# Substitutions in an antibody Fv against spermidine acetyltransferase

The target, spermidine acetyltransferase from Pseudomonadota (residues unprefixed): MIELRTITRDDWETCIDLKVARHQAHFVASNLYSLAQSRFLPGFRAVGIHHGGRMVGFALYGPDADDGHYWLYRLMIDRRYQGKGHGRAALQRIIASVRRTRRRSDRLMVAYAVDNDVARQLYRDAGFVEQGLAPWGETMACLMLPEPSHRSGTVAGAPGGRAAHGVPA

The starting Fv (heavy chain H:, light chain L:, each numbered sequentially): VH: EVQLVQSGAEVKKPGSSVKVSCKASGGTFSTHMISWVRQAPGQGLEWMGGIIPRGGFTNYAQKFQGRVTITADESTSTAYMELSSLRSEDTAVYYCARSAKGDLLSLLSWGQGTLVTVSS VL: NFMLTQPHSVSESPGKTVTISCTRSSGDDGGYLYYWYQQRPGSAPTTVIYRNSNRPSGVPDRFSGSIDSSSNSASLTISGLKTEDEADYYCQSSDESTFYIVFGGGTKLTVL

Co-folded model of the target and the binder:
């Protein structure tokens, strides 16, 4: 039901109008900012998260120039569509996308604020394992991605968190 | 790990221009925002603008629009800030700073600063 | 377009705790990002708080950042003050619609 679609000139304005709840805004950059940034991130995908033909969220992910691993830089669900499992479903679709398209990395990385418990739970539930703090002070977590032909369906790990905002419990 | 090394101090006359360099080493350059921040004697920090070297995206604070030009050379990992029509009020230390991964509006690594003195 | 307001100066004794405020003049709530910089006399700034509450590598855990959405503000808290903490402290936020970076006026911390 959740689909990832590349942002186009016909829907980028819809994308930038998507907002998390106000109390969540400090955990994720605006979509306008992220779309501008994506033009300078070779190999990254900027995607709308669609449910029932409607864009309900946004994600930005790809191979990082510094370490060569895949990173999920952004994952958000608009406040109107939170609490319906869309963030979890989108994360699984992103993981599947990375498994199919990666070239030289065996892992997907994420970072989130140390006090973002919702993100921590989201990634933990998906099998991400916390790796300590990044140089900028956020918690890093890692999902190992086995070779597609030999390790299909295996998810390594220990609990992770959430980088995008869902509806509070 | 990334180090930003700036060009040396300069003394300039009013009405002239100055061009300050900022060379990055030990980290990636082209996909980060490189910002320029100035500080007049005894004053606070003031953002002037920035560049993303890949693609040449520039953004200037309104106060400096038309007087500042920020450029970058990816082959030497060097950013430049040129300020024209200098006045005595432009006497300041000029800093470059590089953003963090994934947050172009942050200032994580700072250069040592370049003193520019504008006097008759 | 907005301003960030900080107290001009604060002082406190070694071993004690100080809090430096940063209030944003406009905006509808406290969903904004704040950064904190330390600048010792004669030195370049260094980043002590990233995105409200994260400490970059090398920053002691006695430095902490927080936000208060209801007052549209951020705070830097330094516990267990040391004489080496005597410096100017700047908050920063950003206008993501223009990609402008905005600094507060700075706070001089004196440790007596």
């Amino acid at each position: 039901m959740i689909e990832l679609r590349t942002i186009t000139r016909d829907d980028w304005e819809t994308c930038i109008d998507l907002k998390v709840a106000r109390h969540q805004a400090h955990f994720v950059a605006s979509n306008l900012y992220s779309l501008a940034q994506s033009r300078f991130l070779p190999g990254f995908r900027a995607v709308g998260i669609h449910h029932g033909g409607r864009m309900v969220g946004f994600a930005l992910y790809g191979p990082d120039a510094d370490d060569g691993h895949y990173w999920l830089y952004r994952l958000m669900i608009d406040r109107r569509y939170q609490g319906k499992g869309h963030g979890r479903a989108a994360l699984q679709r992103i993981i599947a996308s990375v498994r199919r398209t990666r070239r030289r990395s065996d892992r997907l990385m994420v970072a989130y604020a140390v006090d973002n418990d919702v993100a921590r739970q989201l990634y933990r539930d998906a099998g991400f394992v916390e790796q300590g703090l990044a140089p900028w002070g956020e918690t890093m977590a890692c999902l190992m991605l086995p070779e597609p032909s030999h390790r299909s369906g295996t998810v390594a790990g220990a609990p992770g968190g959430r980088a995008a905002h869902g509806v509070p419990a | 790990e990334v180090q930003l090394v700036q060009s040396g101090a300069e003394v300039k006359k009013p009405g002239s221009s100055v061009k300050v360099s900022c060379k990055a080493s030990g980290g990636t350059f082209s996909t980060h925002m490189i910002s320029w921040v100035r500080q007049a004697p005894g004053q606070g920090l003031e953002w002037m603008g920035g560049i993303i070297p890949r693609g040449g995206f520039t953004n200037y604070a309104q106060k400096f629009q038309g007087r500042v030009t920020i450029t970058a050379d990816e082959s030497t990992s060097t950013a430049y800030m040129e300020l024209s029509s200098l006045r005595s009020e432009d006497t300041a230390v000029y800093y470059c700073a590089r953003s963090a991964k994934g947050d172009l509006l942050s200032l994580l690594s700072w250069g040592q600063g370049t003193l520019v003195t504008v006097s008759s | 377009n907005f301003m960030l307001t900080q107290p001009h100066s604060v002082s406190e004794s070694p071993g004690k705790t100080v809090t430096i405020s940063c209030t944003r003049s406009s905006g509808d709530d406290g969903g904004y990002l704040y950064y904190w910089y330390q600048q010792r006399p004669g030195s370049a700034p260094t980043t002590v708080i990233y995105r409200n509450s994260n400490r970059p590598s090398g920053v002691p855990d006695r430095f902490s950042g927080s936000i208060d959405s209801s007052s549209n503000s951020a705070s830097l808290t330094i516990s267990g003050l040391k004489t080496e903490d005597e410096a100017d402290y700047y908050c920063q936020s950003s206008d993501e619609s223009t990609f402008y970076i905005v600094f507060g006026g700075g706070t001089k911390l004196t440790v007596l």

All structures and binding effects described here are computed predictions, not experimental measurements.

## L:F99Y

L:F99, in CDR-L3, rests against the helical target residues Y33 and A36. The prediction for L:F99Y is a probable large loss in affinity. The variant cannot be placed reliably on the target, so its contacts are unknown. Tyrosine adds only a hydroxyl, which suggests that the site lacks room or a partner for that group.

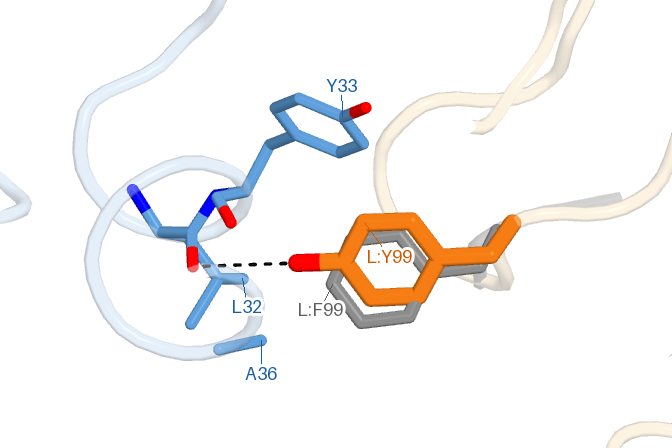
L:F99Y is shown with the old side chain gray, the new one orange, and target L32, Y33 and A36 blue. The close-ups each come from a single predicted structure, whose polar contacts are dashed; only those that persist from model to model count as bonds in the text.

## H:L104Q/L:L33R/L:R55F/L:E96S

H:L104 in CDR-H3 contacts Y33 and Q37, and L:L33 in CDR-L1 contacts H26. L:R55 in CDR-L2 grazes W136 and G137, while L:E96 in CDR-L3 hydrogen-bonds to S30. After these substitutions, predicted affinity falls far below that of the parent sequence. No dependable bound structure emerges. Making two interface leucines polar is a plausible cause, but the individual effects cannot be separated.

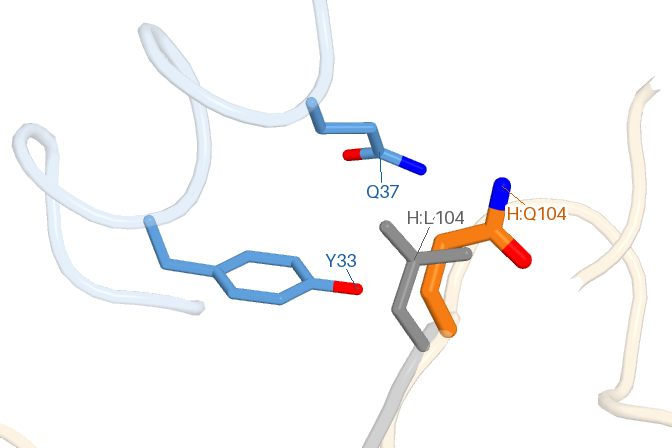
H:L104Q is shown beside target Y33 and Q37.

## L:D28Y

L:D28 in CDR-L1 only brushes R22. Against the target, L:D28Y is expected to make an essentially unchanged binder, and it is not retained. The tyrosine finds no lasting contact, so this position probably contributes little.

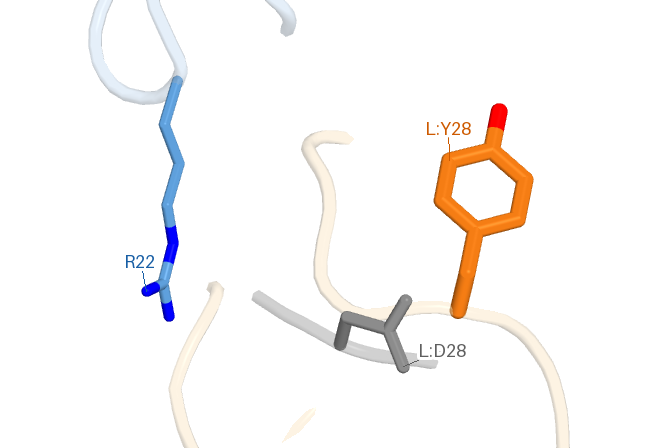
L:D28Y is shown with target R22.

## H:L105D

H:L105 in CDR-H3 lies against Y33. The likely result of H:L105D is a large drop in predicted affinity. The variant has no well-defined binding mode. Burying a carboxylate against an aromatic ring would strip away its water with little compensation, which may explain the result.

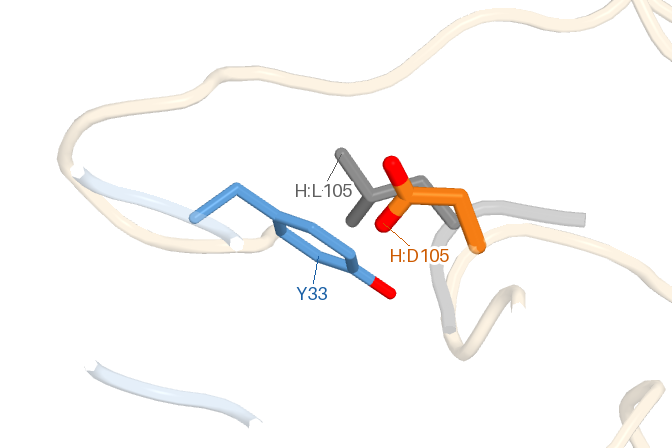
H:L105D is shown with target Y33.

## L:L33F

L:L33 in CDR-L1 leans on H26. After L:L33F, the binder shows a large predicted gain in affinity and becomes the parent sequence. The phenyl ring keeps H26 and extends across F27, V28 and A29, where a helix gives way to a loop. A broad, flat side chain appears to cover this surface better than branched leucine. Elsewhere, L:E96 reaches A29 and H:T28 adds a backbone hydrogen bond to D66, although L:R51 now approaches the similarly charged R74.

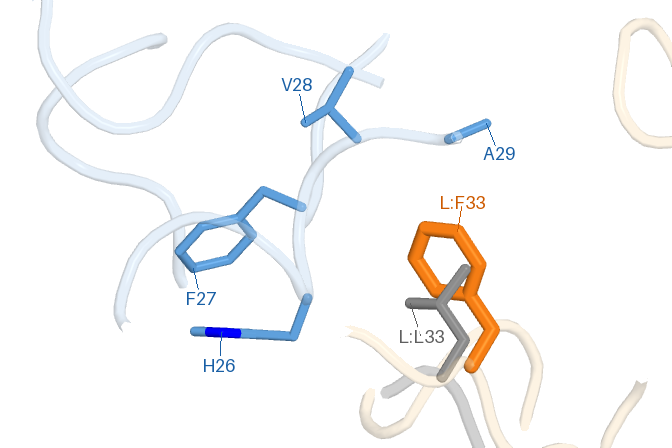
L:L33F is shown with target H26, F27, V28 and A29.

## H:T31L

H:T31 in CDR-H1 sits at the fringe of F40, P42 and A65. Against the target, H:T31L is predicted to make a much worse binder. Leucine contacts A65, but H:R54 leaves P42, and the backbone hydrogen bonds from H:T28 to D66 and H:G102 to Q37 disappear. The larger side chain may displace the surrounding loops.

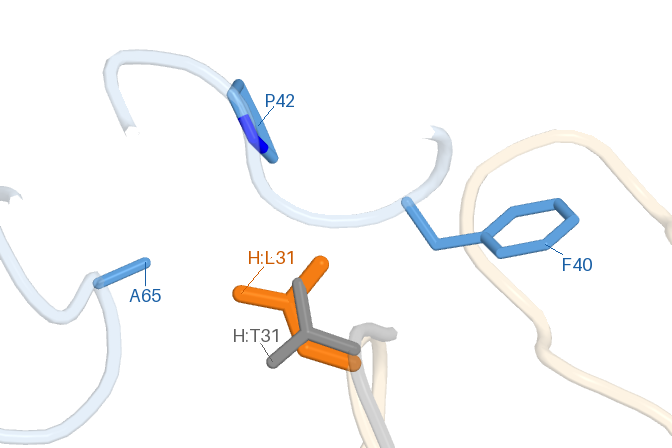
H:T31L is shown with target F40, P42 and A65.

## H:T28S/H:G102N/H:L108G/L:Y32S

H:T28 in CDR-H1 touches A65 and hydrogen-bonds to D66. In CDR-H3, the H:G102 backbone bonds to Q37 and R74, and H:L108 lies against W136. L:Y32 in CDR-L1 skims H26. The prediction for this set points to a large loss in affinity.

H:S28 preserves the hydrogen bonds, and H:N102 contacts Y73 and R74 but loses Q37. H:G108 and L:S32 make no stable contact, and the salt bridge from L:D29 to R22 breaks. Uncovering W136 and restricting the backbone at H:G102 are both possible causes.

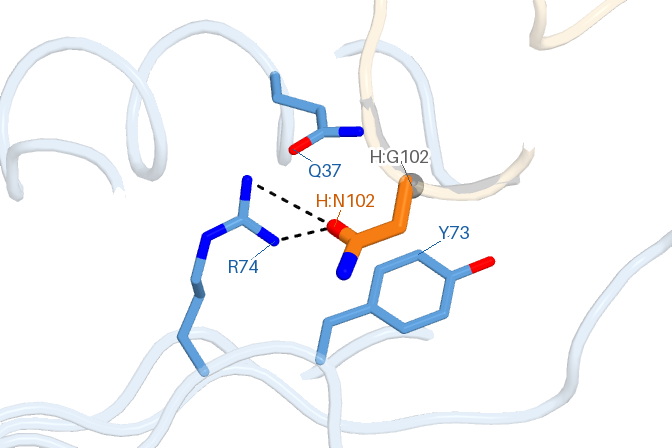
H:G102N is shown with target Q37, Y73 and R74.

## H:R54K

H:R54 in CDR-H2 rests on P42. After H:R54K, computed affinity is about level with that of the parent sequence, which is kept. Lysine still contacts P42, though L:D29 loses its salt bridge to R22. Both side chains offer a long aliphatic stem, which probably serves equally well against proline.

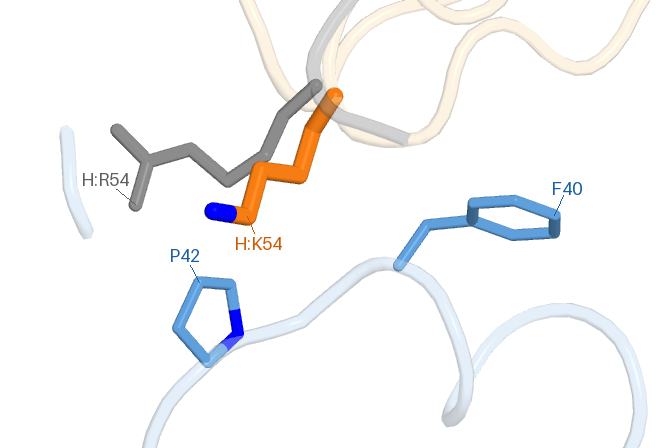
H:R54K is shown with target F40 and P42.

## L:P56W

L:P56 in CDR-L2 sits against W136. L:P56W is expected to make a far weaker binder for this target. Tryptophan touches both P135 and W136, and new backbone hydrogen bonds join L:R55 to G137 and H:K101 to Q37. However, H:K101 loses W136 and H:G102 loses its bond to Q37. The bulky indole may disturb how both chains fit around W136, at a cost the added contacts do not repay.

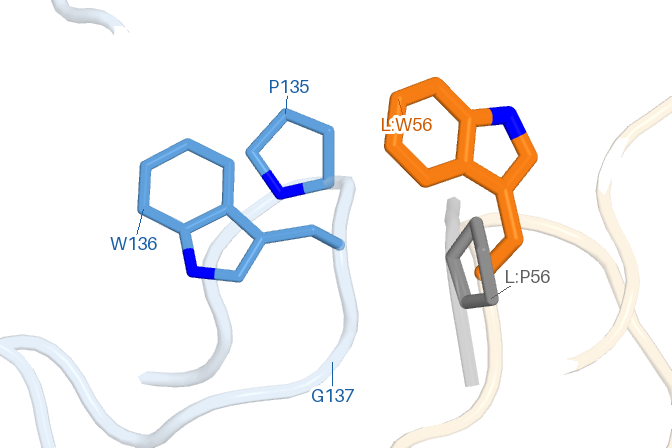
L:P56W is shown with target P135, W136 and G137.

## H:H32Y

H:H32 in CDR-H1 hydrogen-bonds to D66. The prediction for H:H32Y is probably no real difference in affinity, and histidine stays. Tyrosine also bonds to D66 and lies against it, while the salt bridge from L:D29 to R22 is lost. Either polar ring seems able to satisfy the aspartate.

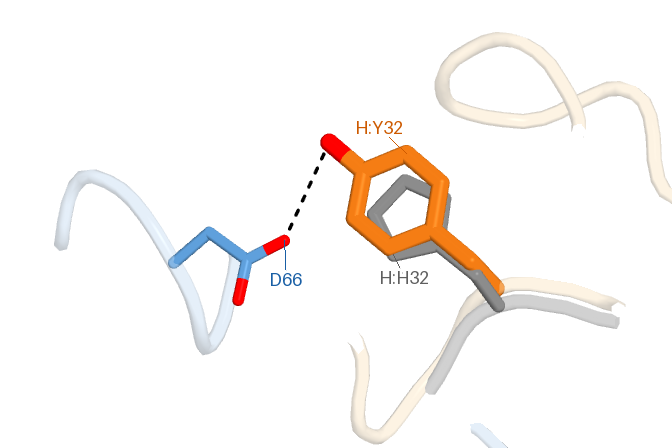
H:H32Y is shown with target D66.

## L:R51Y

L:R51 in CDR-L2 lies near R74, another positive residue. After L:R51Y, modelled affinity is far below that of the parent sequence. Tyrosine contacts A164, and L:N52 gains a hydrogen bond to the H26 backbone. Meanwhile, H:K101 loses Y73, L:F33 loses F27 and L:Y50 loses E138. Any relief of charge repulsion is apparently outweighed by a poorer fit nearby.

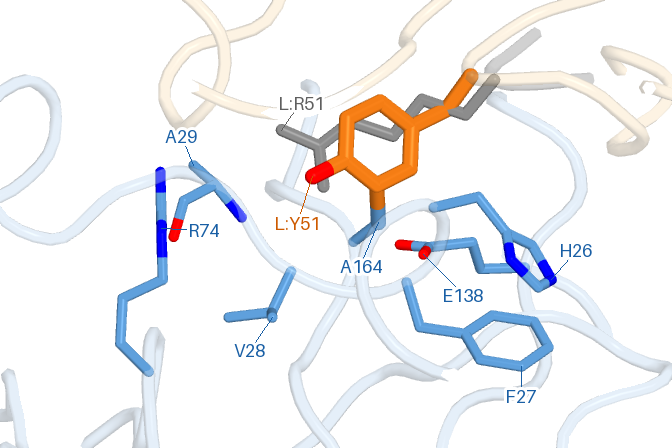
L:R51Y is shown with target H26 to A29, R74, E138 and A164.

## H:I52W

H:I52 in CDR-H2 presses against the helical residue F40. Against the target, H:I52W makes for much weaker predicted binding. Tryptophan retains F40, and L:N52 bonds to the H26 backbone, but H:T28 loses its backbone bond to D66 and L:E96 leaves A29. Changes in both chains suggest that the extra bulk shifts the whole Fv.

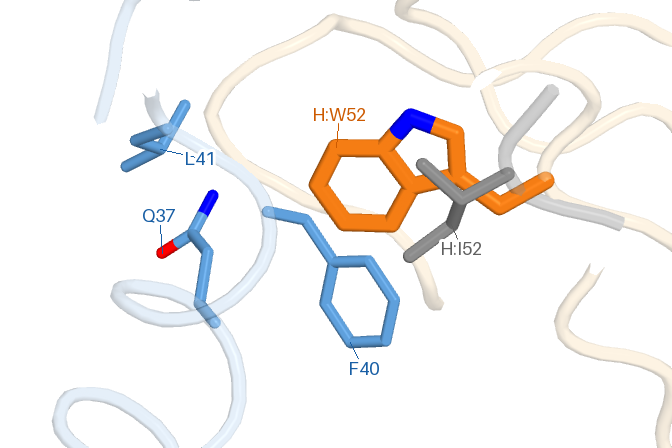
H:I52W is shown with target Q37, F40 and L41.

## H:R54Y

H:R54, which contacts P42, is now replaced by tyrosine. The prediction for H:R54Y is a probable gain in affinity, and the variant becomes the parent sequence. The ring reaches F40 as well as P42, although H:T28 gives up its backbone bond to D66. Since lysine here changes little, the benefit plausibly comes from an aromatic face that spans both nonpolar rings.

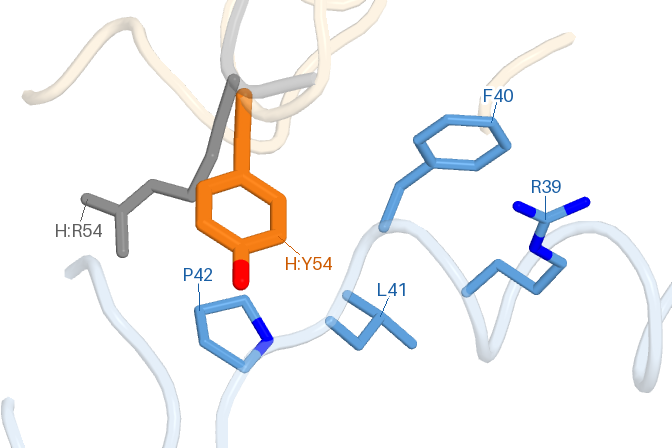
H:R54Y is shown with target R39, F40, L41 and P42.

## H:A100K/H:L104Y/L:G31K/L:Y50F

In CDR-H3, H:A100 grazes W136, while H:L104 contacts Q37 and bonds through its backbone to Y33. L:G31 in CDR-L1 brushes A25 and H26, and framework residue L:Y50 meets W136 and E138. After these substitutions, the binder shows a large predicted loss in affinity.

H:K100 now lies on W136, and H:Y104 adds contact with F40 and a hydrogen bond to its backbone. L:K31 only skims A25, L:F50 loses E138, and L:E96 leaves A29. Crowding in CDR-H3 is possible, but the contacts do not clearly explain the loss.

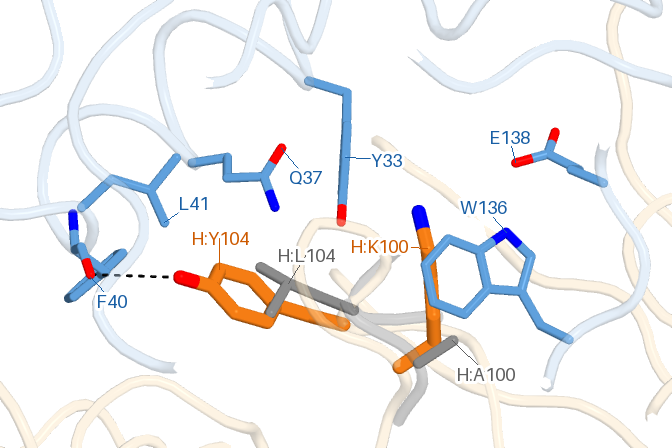
H:L104Y and H:A100K are shown with target Y33, Q37, F40, L41, W136 and E138.

## L:R55T

L:R55 in CDR-L2 makes only glancing contact with W136 and G137. Against the target, L:R55T is predicted to leave binding about the same, and it is not carried forward. Threonine is equally peripheral, suggesting that neither side chain does much at the interface.

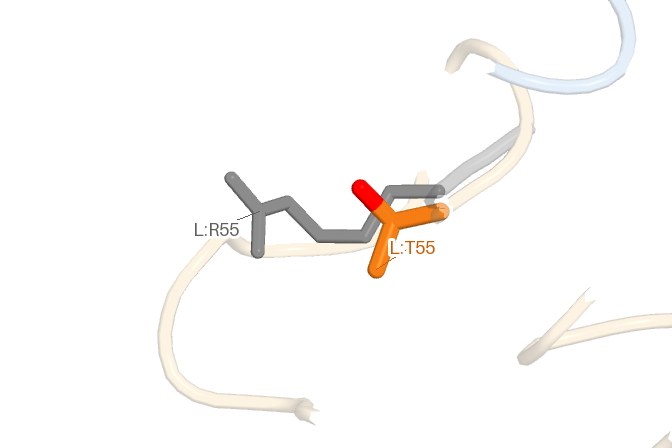
L:R55T is shown with no target residue near enough to draw.

## H:M33K/H:S99D/L:Y34F/L:E96Q

H:M33 in CDR-H1, H:S99 in CDR-H3 and L:Y34 in CDR-L1 have no persistent target contact. L:E96 touches A29 and Y33 and hydrogen-bonds to the side chain and backbone of S30. The likely result is a gain in predicted affinity, and all four substitutions enter the parent sequence.

L:Q96 keeps A29 and the S30 bonds but leaves Y33, and the other three remain out of contact. Elsewhere, H:T28 gains backbone-mediated hydrogen bonds with A65 and D66, and H:H32 settles against D66. The benefit may come indirectly from loop positioning, but no single substitution can be credited.

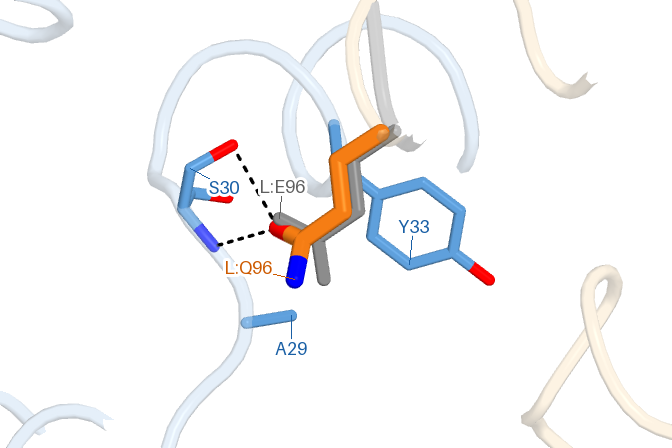
L:E96Q is shown with target A29, S30 and Y33.

## H:T31I/H:I52L/H:A100G/L:S97I

In the current parent sequence, H:T31 contacts P42, H:I52 contacts F40 and H:A100 contacts W136. L:S97 in CDR-L3 just reaches L32. After these substitutions, the binder is expected to lose affinity, so they are not kept.

H:I31 adds A65 and H:L52 retains F40, but H:G100 and L:I97 have no lasting contact. E138 gains a salt bridge with L:R51 and parts from L:Y50. Removing the methyl group beside W136 may contribute, as may added bulk at H:T31, where leucine also fares poorly.

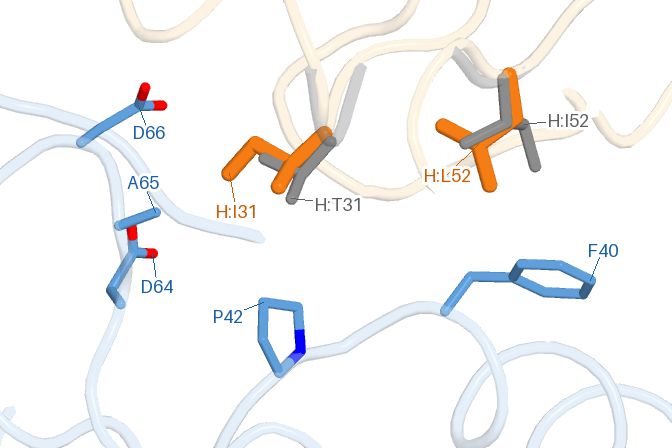
H:T31I and H:I52L are shown with target F40, P42, D64, A65 and D66.

## L:L33F/H:R54Y/H:M33K/H:S99D/L:Y34F/L:E96Q together

The best design overall carries these six substitutions and is predicted to bind far better than the starting Fv, with a confidently modelled interface.

Its sequence is: VH: EVQLVQSGAEVKKPGSSVKVSCKASGGTFSTHKISWVRQAPGQGLEWMGGIIPYGGFTNYAQKFQGRVTITADESTSTAYMELSSLRSEDTAVYYCARDAKGDLLSLLSWGQGTLVTVSS VL: NFMLTQPHSVSESPGKTVTISCTRSSGDDGGYFFYWYQQRPGSAPTTVIYRNSNRPSGVPDRFSGSIDSSSNSASLTISGLKTEDEADYYCQSSDQSTFYIVFGGGTKLTVL

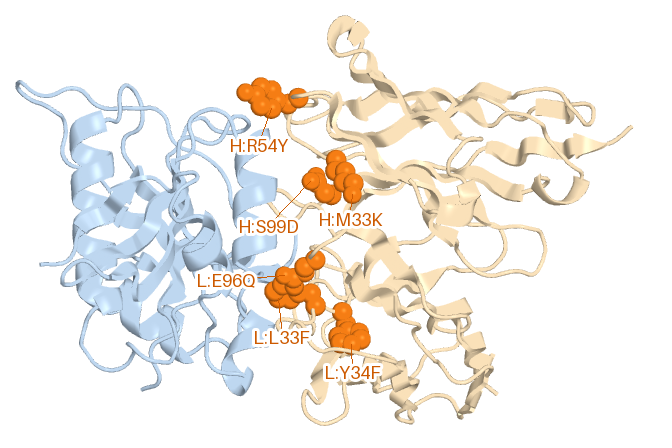
The final complex is shown with the target pale blue, the binder pale orange, and side chains that differ from the start as orange spheres.

The predictions favor aromatic rings at two sites: L:F33 across H26 to A29, and H:Y54 over F40 and P42. Along the helical face from Y33 to F40, they favor a closely fitted nonpolar surface, supplied by L:F99, H:L104, H:L105, H:I52 and H:F57. W136 is surrounded by H:A100, H:K101, H:L108, L:Y50 and the compact L:P56.

Polar contacts complete the modelled interface. The acidic loop is met by hydrogen-bonding side chains, H:T28 and H:H32 at D66, and by the positive H:K101, which forms salt bridges with D64 and D66. S30 takes hydrogen bonds from either L:E96 or L:Q96.

The predictions argue against placing a hydroxyl at L:F99 or a negative charge at H:L105, both beside Y33. They also disfavor extra bulk at H:T31, H:I52 and L:P56, and tyrosine in place of L:R51. A larger side chain appears most useful where it reaches neighboring target surface while leaving the surrounding contacts largely intact.